Editing a minibinder against ribosomal protein eS24

The target is the archaeal small ribosomal subunit protein eS24, or possibly one domain of it: MMEVKLVSRSKNPFFNREEVEFVVEHEGEGTPNRVEVRRKLAALLNVSLDQVFIRKIETEYGVGQSKGVARVYSSKDVALQIEPDYLINRNLGDESKGAA

The starting design is a minibinder of 93 residues: DEDEEEEDEGEDAKAAKKSAKSIRIGRKYFRKLMKIEEAMQMAKKSGDKKMTRKLVKELMKLRKDLRKESFISGSIFKQLMNAIRLLIKALLQ

A model of the two together, with the target as the first chain:
């Protein structure tokens, strides 16, 4: 249904994380579901879901494609110390909506 | 059991609130440092030595302010101090 492809990975030495660029191909669908995208990124990066924090997804008009940027931390604890609350809530809060 | 800092009602509720405050204060500093890193990349690209000096002064002020923080955990403090150190080093290259 939806495909996620990694475009780049680079280290940020100042904040002990990786910066990841990705593309979402979602032909015939609207804005990509962030929870599903995050799950696919975690699988592609071979890391735990709670290590991946999507910064933004921007849909490109006319092509059924979106570009995104994510940050990958070595653990959830590191991410919680660095990421601002709104990104934590956006990434982890969406996870709690679908499950108990 | 080597690591038993699970939440206990009562006294550990106070520790959890203190930890949350520490994280909130730490994120304020991280946000400022991330903006300084962005400005550093621009200043290095353009060769703007005035901006470079300004950023170093700003980092030294943040370091001084961080040392005065009463509620920041040792782990967050170490990460912030390391980021400040690396940024100053990068600016002086």
């Amino acid at each position: 249904m939806m495909e996620v492809k990694l475009v780049s990975r680079s280290k940020n030495p100042f904040f002990n994380r990786e910066e990841v660029e990705f593309v979402v191909e979602h032909e015939g669908e609207g804005t990509p579901n962030r929870v599903e995208v995050r799950r696919k990124l975690a699988a592609l990066l071979n890391v735990s879901l709670d290590q991946v924090f999507i910064r933004k997804i921007e849909t490109e008009y006319g092509v059924g494609q979106s570009k995104g940027v994510a940050r990958v931390y070595s653990s959830k604890d590191v991410a919680l110390q660095i990421e601002p609350d709104y990104l934590i809530n956006r990434n982890l809060g969406d996870e709690s909506k679908g499950a108990a | 059991d080597e690591d038993e800092e699970e939440e206990d009602e009562g006294e550990d509720a106070k520790a959890a609130k203190k930890s949350a405050k520490s994280i909130r204060i730490g994120r304020k500093y991280f946000r400022k440092l991330m903006k300084i890193e962005e400005a550093m990349q621009m200043a290095k690209k353009s060769g703007d030595k005035k901006m470079t000096r300004k950023l170093v002064k700003e980092l030294m002020k943040l370091r001084k302010d961080l040392r005065k923080e009463s509620f920041i955990s040792g782990s967050i403090f170490k990460q912030l101090m390391n980021a400040i150190r690396l940024l100053i080093k990068a600016l002086l290259q």

The site has two main parts. In one, a target loop presents Phe14 and Phe15 to binder helices 2 and 4, which meet them with mostly nonpolar side chains. In the other, a largely helical stretch from target Leu80 to Asp85 offers backbone hydrogen bonds, packing surface and negative charge.

Every structure and outcome here is a computational prediction, and none comes from an assay. Each design is made from, and compared with, the best one so far, called the incumbent. Edited residues always belong to the binder, and the residues they touch belong to the target.

Design 1. The edits are Arg27→Lys and Lys89→Met. Arg27, in helix 2, hydrogen-bonds to the backbone of target Leu80 and forms a salt bridge with Asp85, while Lys89, in helix 4, has no steady contact. As far as predicted binding goes, the pair is highly beneficial, and this design becomes the incumbent. Lys27 keeps the arginine's interactions, adds a hydrogen bond to the backbone of target Glu83 and rests against Gln81. Its compact charged tip may fit this spot better, though Met89, still without a partner, could also contribute.

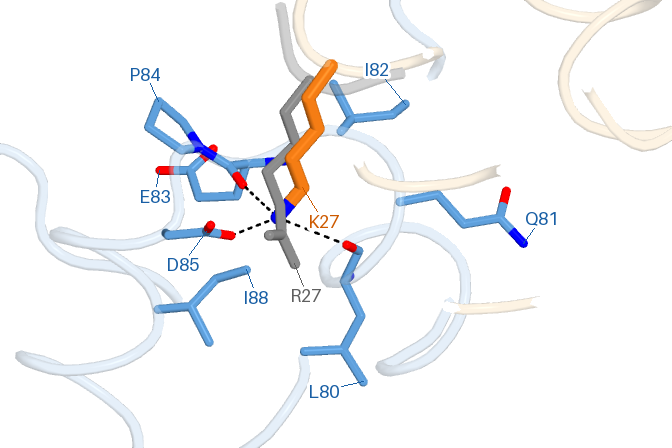
Arg27→Lys, with the old side chain in gray, the new one in orange and target residues, including Leu80, Glu83 and Asp85, in blue. These views use one predicted model apiece and draw its polar contacts as dashes; the discussion ignores those that don't recur across predictions.

Design 2. Lys27→Asn changes the lysine that pairs with target Asp85, Glu37→His a helix 2 residue lying against Phe14 and Phe15, and Gln79→His a helix 4 residue hydrogen-bonded to Gln81. Here's the deal with this variant: it is predicted to bind far worse. No reliable bound arrangement emerges. Asparagine is short and neutral, so loss of the salt bridge is one plausible cause.

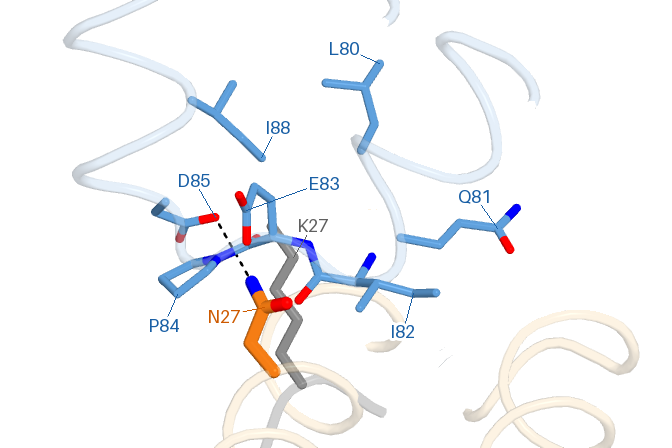
Lys27→Asn near target Leu80, Gln81, Glu83 and Asp85.

Design 3. Phe30→Thr and Glu37→Ser both fall in helix 2, where Phe30 touches target Phe15 and Ile82, and Glu37 touches Phe14 and Phe15. Here is the call: predicted binding is sharply down. The binder cannot be placed with confidence. Both replacements are small and polar, and probably leave the target's aromatic rings poorly covered.

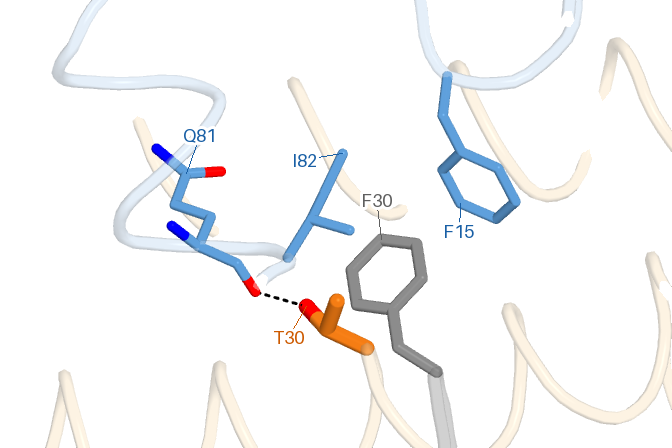
Phe30→Thr beside target Phe15, Gln81 and Ile82.

Design 4. Lys18→Pro, in a loop, comes with Gln79→Met and Asn82→Gln in helix 4. Of the old residues, only Gln79 has a steady contact, its hydrogen bond to target Gln81. Taken as a set, the edits appear to favor binding in the prediction, and all three enter the incumbent. Pro18 and Met79 both pack against target Gln81, while binder Gln82 stays free. Nonpolar packing around that glutamine may be worth more than the lost hydrogen bond, but the credit cannot be divided.

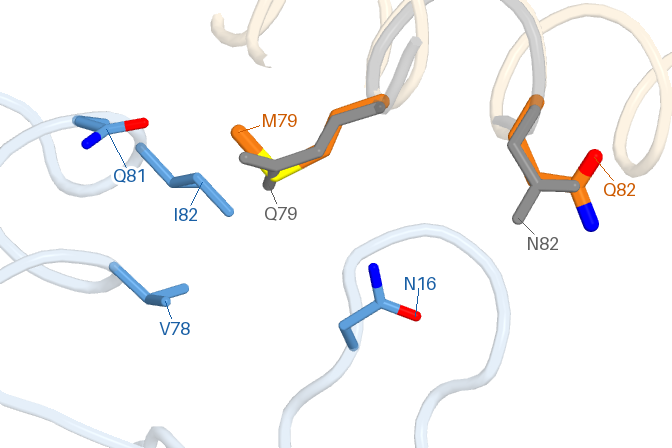
Gln79→Met and Asn82→Gln with target Asn16, Val78, Gln81 and Ile82.

Design 5. Lys27→Glu reverses the charge facing target Asp85, and Ala83→Gly removes a helix 4 methyl group that touches Phe15. For modelled binding, the pair is severely detrimental. The complex has no dependable geometry. Glutamate would likely repel Asp85 and cannot donate hydrogen bonds to backbone carbonyls, while glycine may loosen its helix.

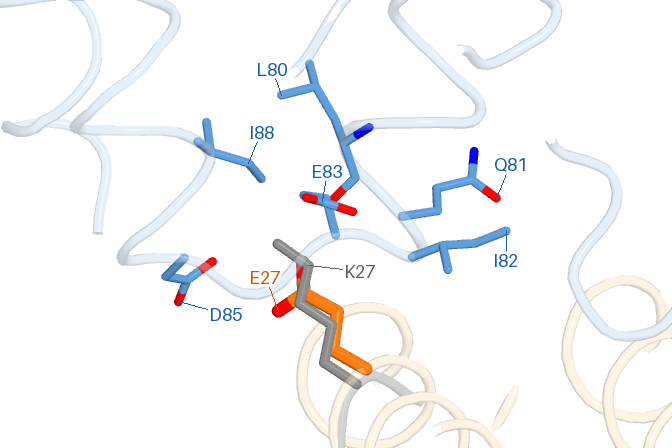
Lys27→Glu, laid onto the incumbent's pose, near target Leu80, Glu83 and Asp85.

Design 6. Gln41→Glu alters a helix 2 residue with no lasting contact, and Met79→Tyr one that packs against target Gln81. The deal with this variant is that it is expected to bind much worse. Tyr79 hydrogen-bonds to the backbone of target Phe15 and touches Phe15, Val78 and Ile82. These gains do not explain the result, which may instead reflect the lost Gln81 packing or the new charge at position 41.

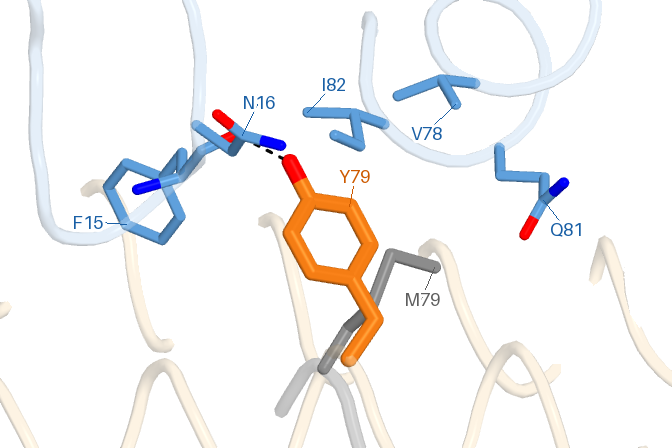
Met79→Tyr among target Phe15, Val78, Gln81 and Ile82.

Design 7. Lys27→Asn, Leu33→Trp and Glu37→Met run along helix 2. Lys27 holds target Asp85 and the nearby backbone, Leu33 touches Phe15, and Glu37 touches both phenylalanines. The call for this trio is that computed binding is far down. With no trustworthy pose to inspect, the missing charge at 27 and crowding by tryptophan are both reasonable suspects.

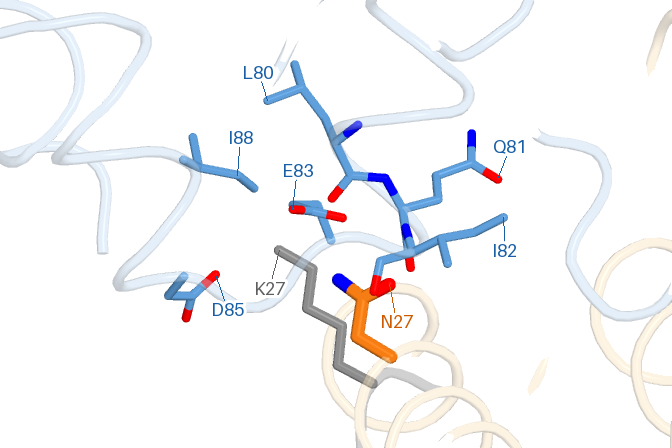
Lys27→Asn, superimposed on the incumbent's pose, with target Leu80, Glu83 and Asp85.

Design 8. The edits are Met34→Gln, Ser75→Thr and Ile76→Gln. Met34, in helix 2, lies against target Phe15, Arg17 and Ile82, while the other two, in helix 4, only graze Gln81. Taken together, they are predicted to disfavor binding strongly. Gln34 keeps Phe15 and hydrogen-bonds to target Arg17 and Arg71, but leaves Ile82. Gln76 still grazes target Gln81, whereas Thr75 and the unedited binder Ile23 lose touch with it. The lost packing may outweigh the new hydrogen bonds.

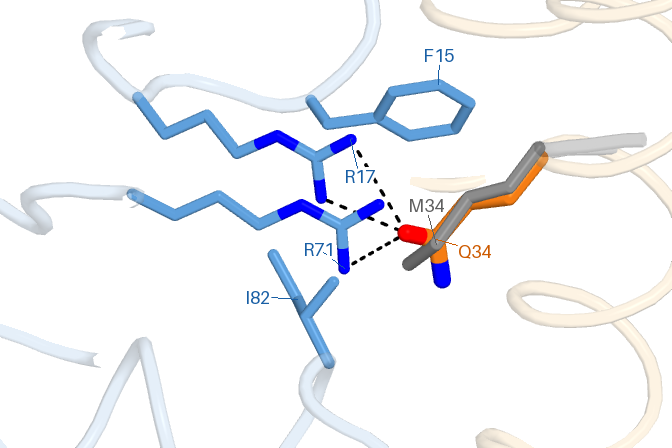
Met34→Gln with target Phe15, Arg17, Arg71 and Ile82.

Design 9. Pro18→Ala, Ala83→Gln and Leu86→Phe replace residues that touch target Gln81, Phe15 and Phe14, respectively. As far as predicted binding goes, the combination is very detrimental. The binder's placement becomes uncertain. Larger side chains at 83 and 86 may hold helix 4 away from the aromatic loop, and losing the proline could add to the cost.

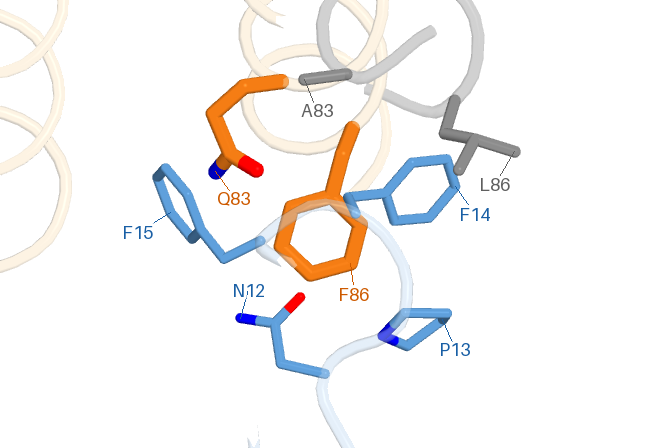
Ala83→Gln and Leu86→Phe beside target Asn12, Pro13, Phe14 and Phe15.

Design 10. This design combines Leu33→Met, Ser75→Thr and Ala83→Gly. Leu33 and Ala83 both sit against target Phe15, and Ser75 brushes Gln81. Here's the deal: in the model, it binds far worse. Met33 and Thr75 keep their predecessors' contacts, but Gly83 gives up Phe15 and only skims Phe14, and binder Ile23 comes off target Gln81. The alanine's methyl group may matter for both packing and helix stability, although this design does not isolate it.

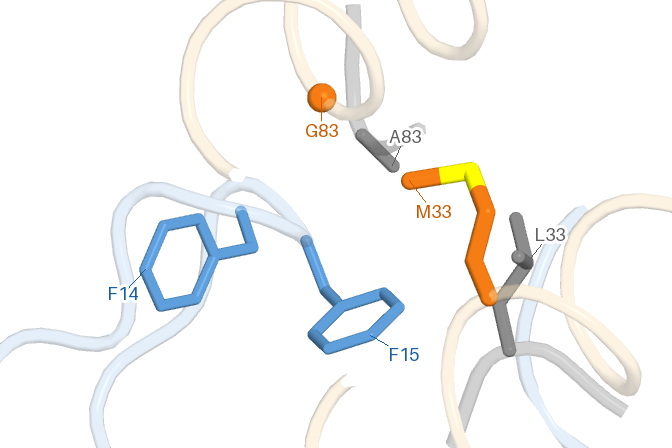
Leu33→Met and Ala83→Gly with target Phe14 and Phe15.

Design 11. Glu37→Gln neutralizes a residue lying on target Phe14 and Phe15, and Met79→Ile puts a branched side chain where methionine meets Gln81. Here is the call: expected binding is steeply down. Gln37 keeps both rings and hydrogen-bonds to target Asn12, and binder Phe30 gains contact with Gln81, but Ile79 scarcely reaches Gln81 and Ile82. Methionine's reach or glutamate's charge may be what is missing.

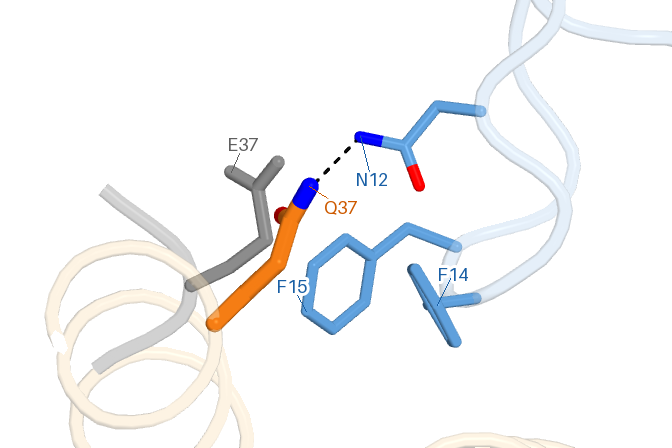
Glu37→Gln beside target Asn12, Phe14 and Phe15.

Design 12. Glu37→Val and Ala83→Phe change two neighbors of target Phe15, the first of which also touches Phe14. Taken as a pair, they appear to disfavor modelled binding heavily. No convincing pose is found. Valine is short and a poor helix former, and phenylalanine may not fit where alanine does, so greater hydrophobicity need not suit an aromatic patch.

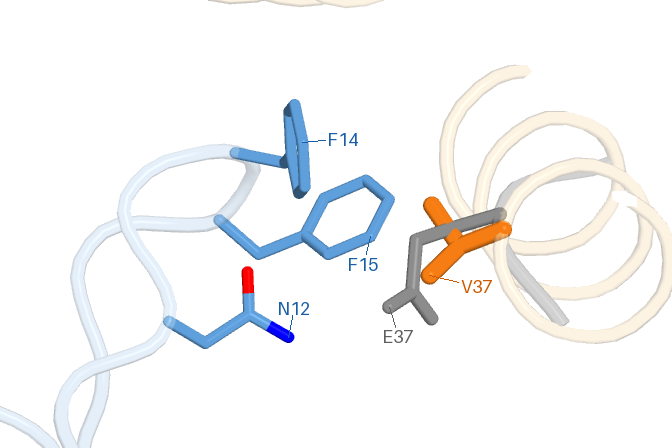
Glu37→Val, laid onto the incumbent's pose, with target Asn12, Phe14 and Phe15.

Design 13. Phe30→Met replaces the ring touching target Phe15 and Ile82, and Glu37→Val again changes the contact with Phe14 and Phe15. For predicted binding, these edits are highly detrimental. The bound arrangement is too uncertain to read. Valine is shared with the previous design and could be responsible, but so could the loss of a flat, rigid partner for Phe15.

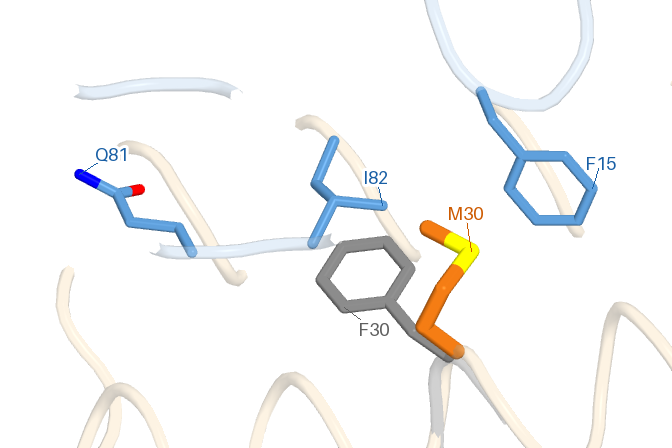
Phe30→Met, overlaid on the incumbent's pose, with target Phe15, Gln81 and Ile82.

Design 14. The edits are Met34→Glu and Gln41→Tyr. Met34 touches target Phe15, Arg17 and Ile82, and Gln41 has no steady partner. The deal with this variant is that it is predicted to bind better, so both edits pass into the incumbent. Glu34 still packs against Phe15 and forms salt bridges with target Arg17 and Arg71, while binder Arg31 gains contact with target Pro84. Charge pairing is the likeliest explanation, though an indirect effect of Tyr41, which stays off the target, is not excluded.

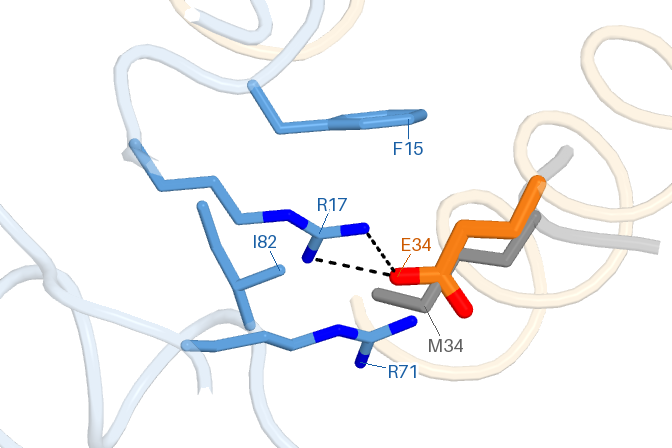
Met34→Glu with target Phe15, Arg17, Arg71 and Ile82.

Design 15. Ala83→Lys, Leu86→Asp and Leu87→Ile all lie in helix 4. Ala83 touches target Phe15, Leu86 touches Pro13 and Phe14, and Leu87 touches Phe14. The call here is that computed binding is down by a wide margin. The binder finds no well-defined position, plausibly because burying charged groups against this nonpolar loop is costly.

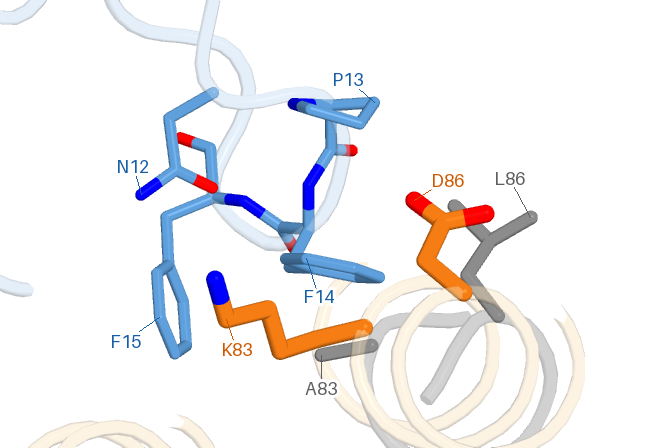
Ala83→Lys and Leu86→Asp, laid onto the incumbent's pose, beside target Pro13, Phe14 and Phe15.

Design 16. Lys28→Arg in helix 2 and Gly74→Arg in helix 4 change residues without steady contacts, while Ala90→Glu changes one that touches target Phe14. Taken together, they appear roughly binding-neutral in the prediction, and the incumbent stays. Neither arginine engages the target, and Glu90 keeps the Phe14 contact. Near the end of the chain, its charge can perhaps remain in water.

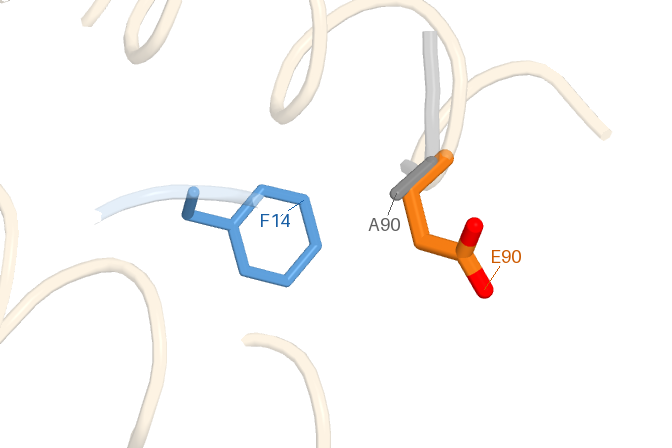
Ala90→Glu next to target Phe14.

Design 17. Phe30→Leu alters the contact with target Phe15 and Ile82, and Ile76→His a glancing contact with Gln81. As far as modelled binding goes, the pair is strongly detrimental. Leu30 keeps the same partners, His76 hydrogen-bonds to the backbone of target Gln81, and binder Ser75 also bonds to that residue, but binder Ile23 no longer packs against it. As in design 8, added hydrogen bonds may fail to repay lost packing, and leucine may cover Phe15 less well.

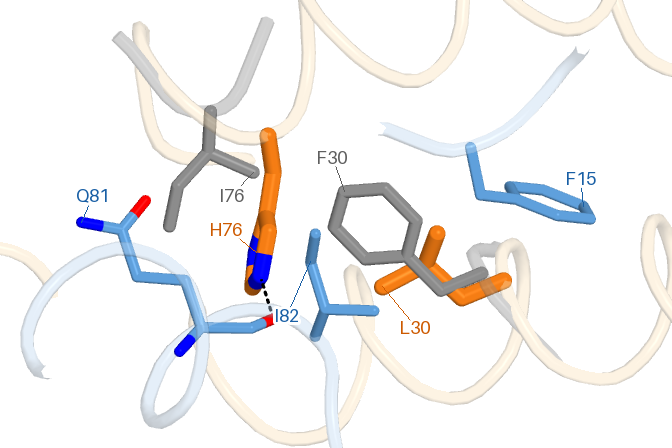
Phe30→Leu and Ile76→His with target Phe15, Gln81 and Ile82.

Design 18. Ile23→Leu, Lys27→Tyr and Glu34→Phe all fall in helix 2. Ile23 touches target Gln81, Lys27 engages Asp85 and the stretch from Leu80 to Glu83, and Glu34 meets Phe15, Arg17 and Arg71. Here's the deal with this design: it is expected to bind far worse. No pose is credible enough to show new contacts, but removing the salt bridges at both 27 and 34 is a likely cause.

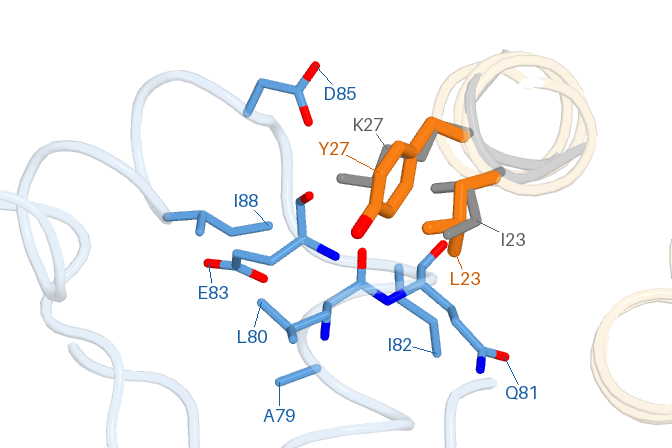
Lys27→Tyr and Ile23→Leu, superimposed on the incumbent's pose, near target Leu80, Gln81, Glu83 and Asp85.

Design 19. The edits are Pro18→Lys, Glu34→Gln and Leu86→Phe. Pro18 touches target Gln81, Glu34 lies on Phe15 and pairs with Arg17 and Arg71, and Leu86 touches Pro13 and Phe14. Here is the call: predicted binding is sharply down. Lys18 leaves the target, Gln34 trades salt bridges for hydrogen bonds, and Phe86 keeps only Phe14. Binder Ile76 settles against target Gln81, but binder Arg31 loses Pro84. Several losses probably combine, and the result fits a preference for negative charge at 34.

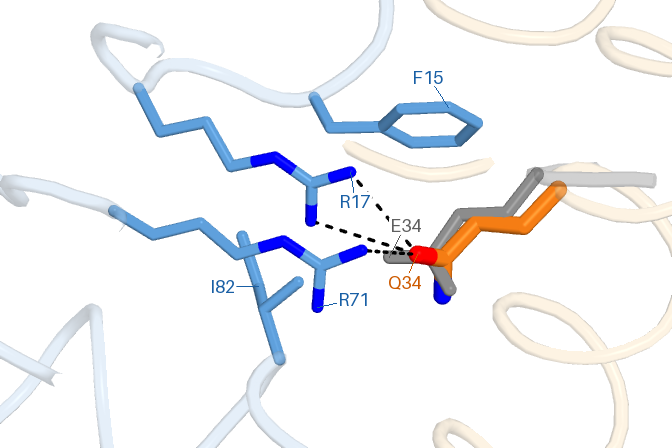
Glu34→Gln with target Phe15, Arg17, Arg71 and Ile82.

The best design overall is design 14, which has a confidently modelled interface and is predicted to bind far better than the start. It carries Lys18→Pro, Arg27→Lys, Met34→Glu, Gln41→Tyr, Gln79→Met, Asn82→Gln and Lys89→Met.

Its sequence is: DEDEEEEDEGEDAKAAKPSAKSIRIGKKYFRKLEKIEEAMYMAKKSGDKKMTRKLVKELMKLRKDLRKESFISGSIFKMLMQAIRLLIMALLQ

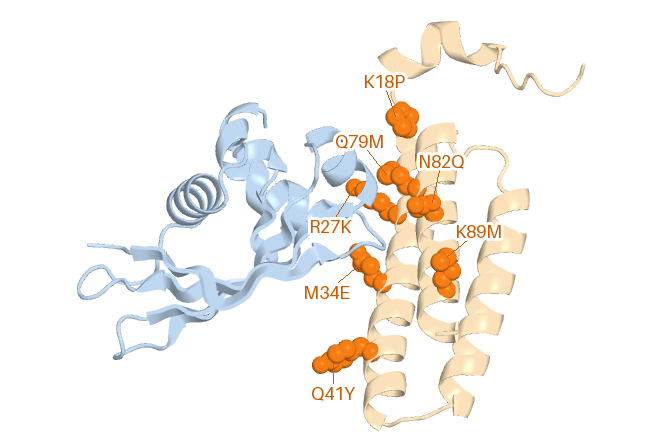
The final complex, with the target in pale blue, the binder in pale orange and side chains that differ from the start as orange spheres.

Against this target, the predictions favor a close-fitting, mostly nonpolar surface around target Phe14 and Phe15. Binder helix 2 supplies an aromatic ring at 30, along with Leu33, Met40 and Glu37, which also hydrogen-bonds to target Asn12. Helix 4 supplies a small alanine at 83, leucines at 86 and 87, and Ala90, where glutamate also seems tolerated.

Beside that surface, they favor complementary charges: lysine at binder position 27 for target Asp85 and the backbone of Leu80 and Glu83, and glutamate at 34 for target Arg17 and Arg71. Around target Gln81, they favor packing by binder Pro18, Ile23 and the long, flexible Met79.

Because every design combines edits, these preferences are inferences. The predictions argue against removing the charges at 27 and 34, replacing Phe30 or Glu37, shrinking or enlarging Ala83, and putting bulk or charge at 86. They also disfavor ringed or branched side chains at 79, and new hydrogen bonds that come at the expense of packing around target Gln81.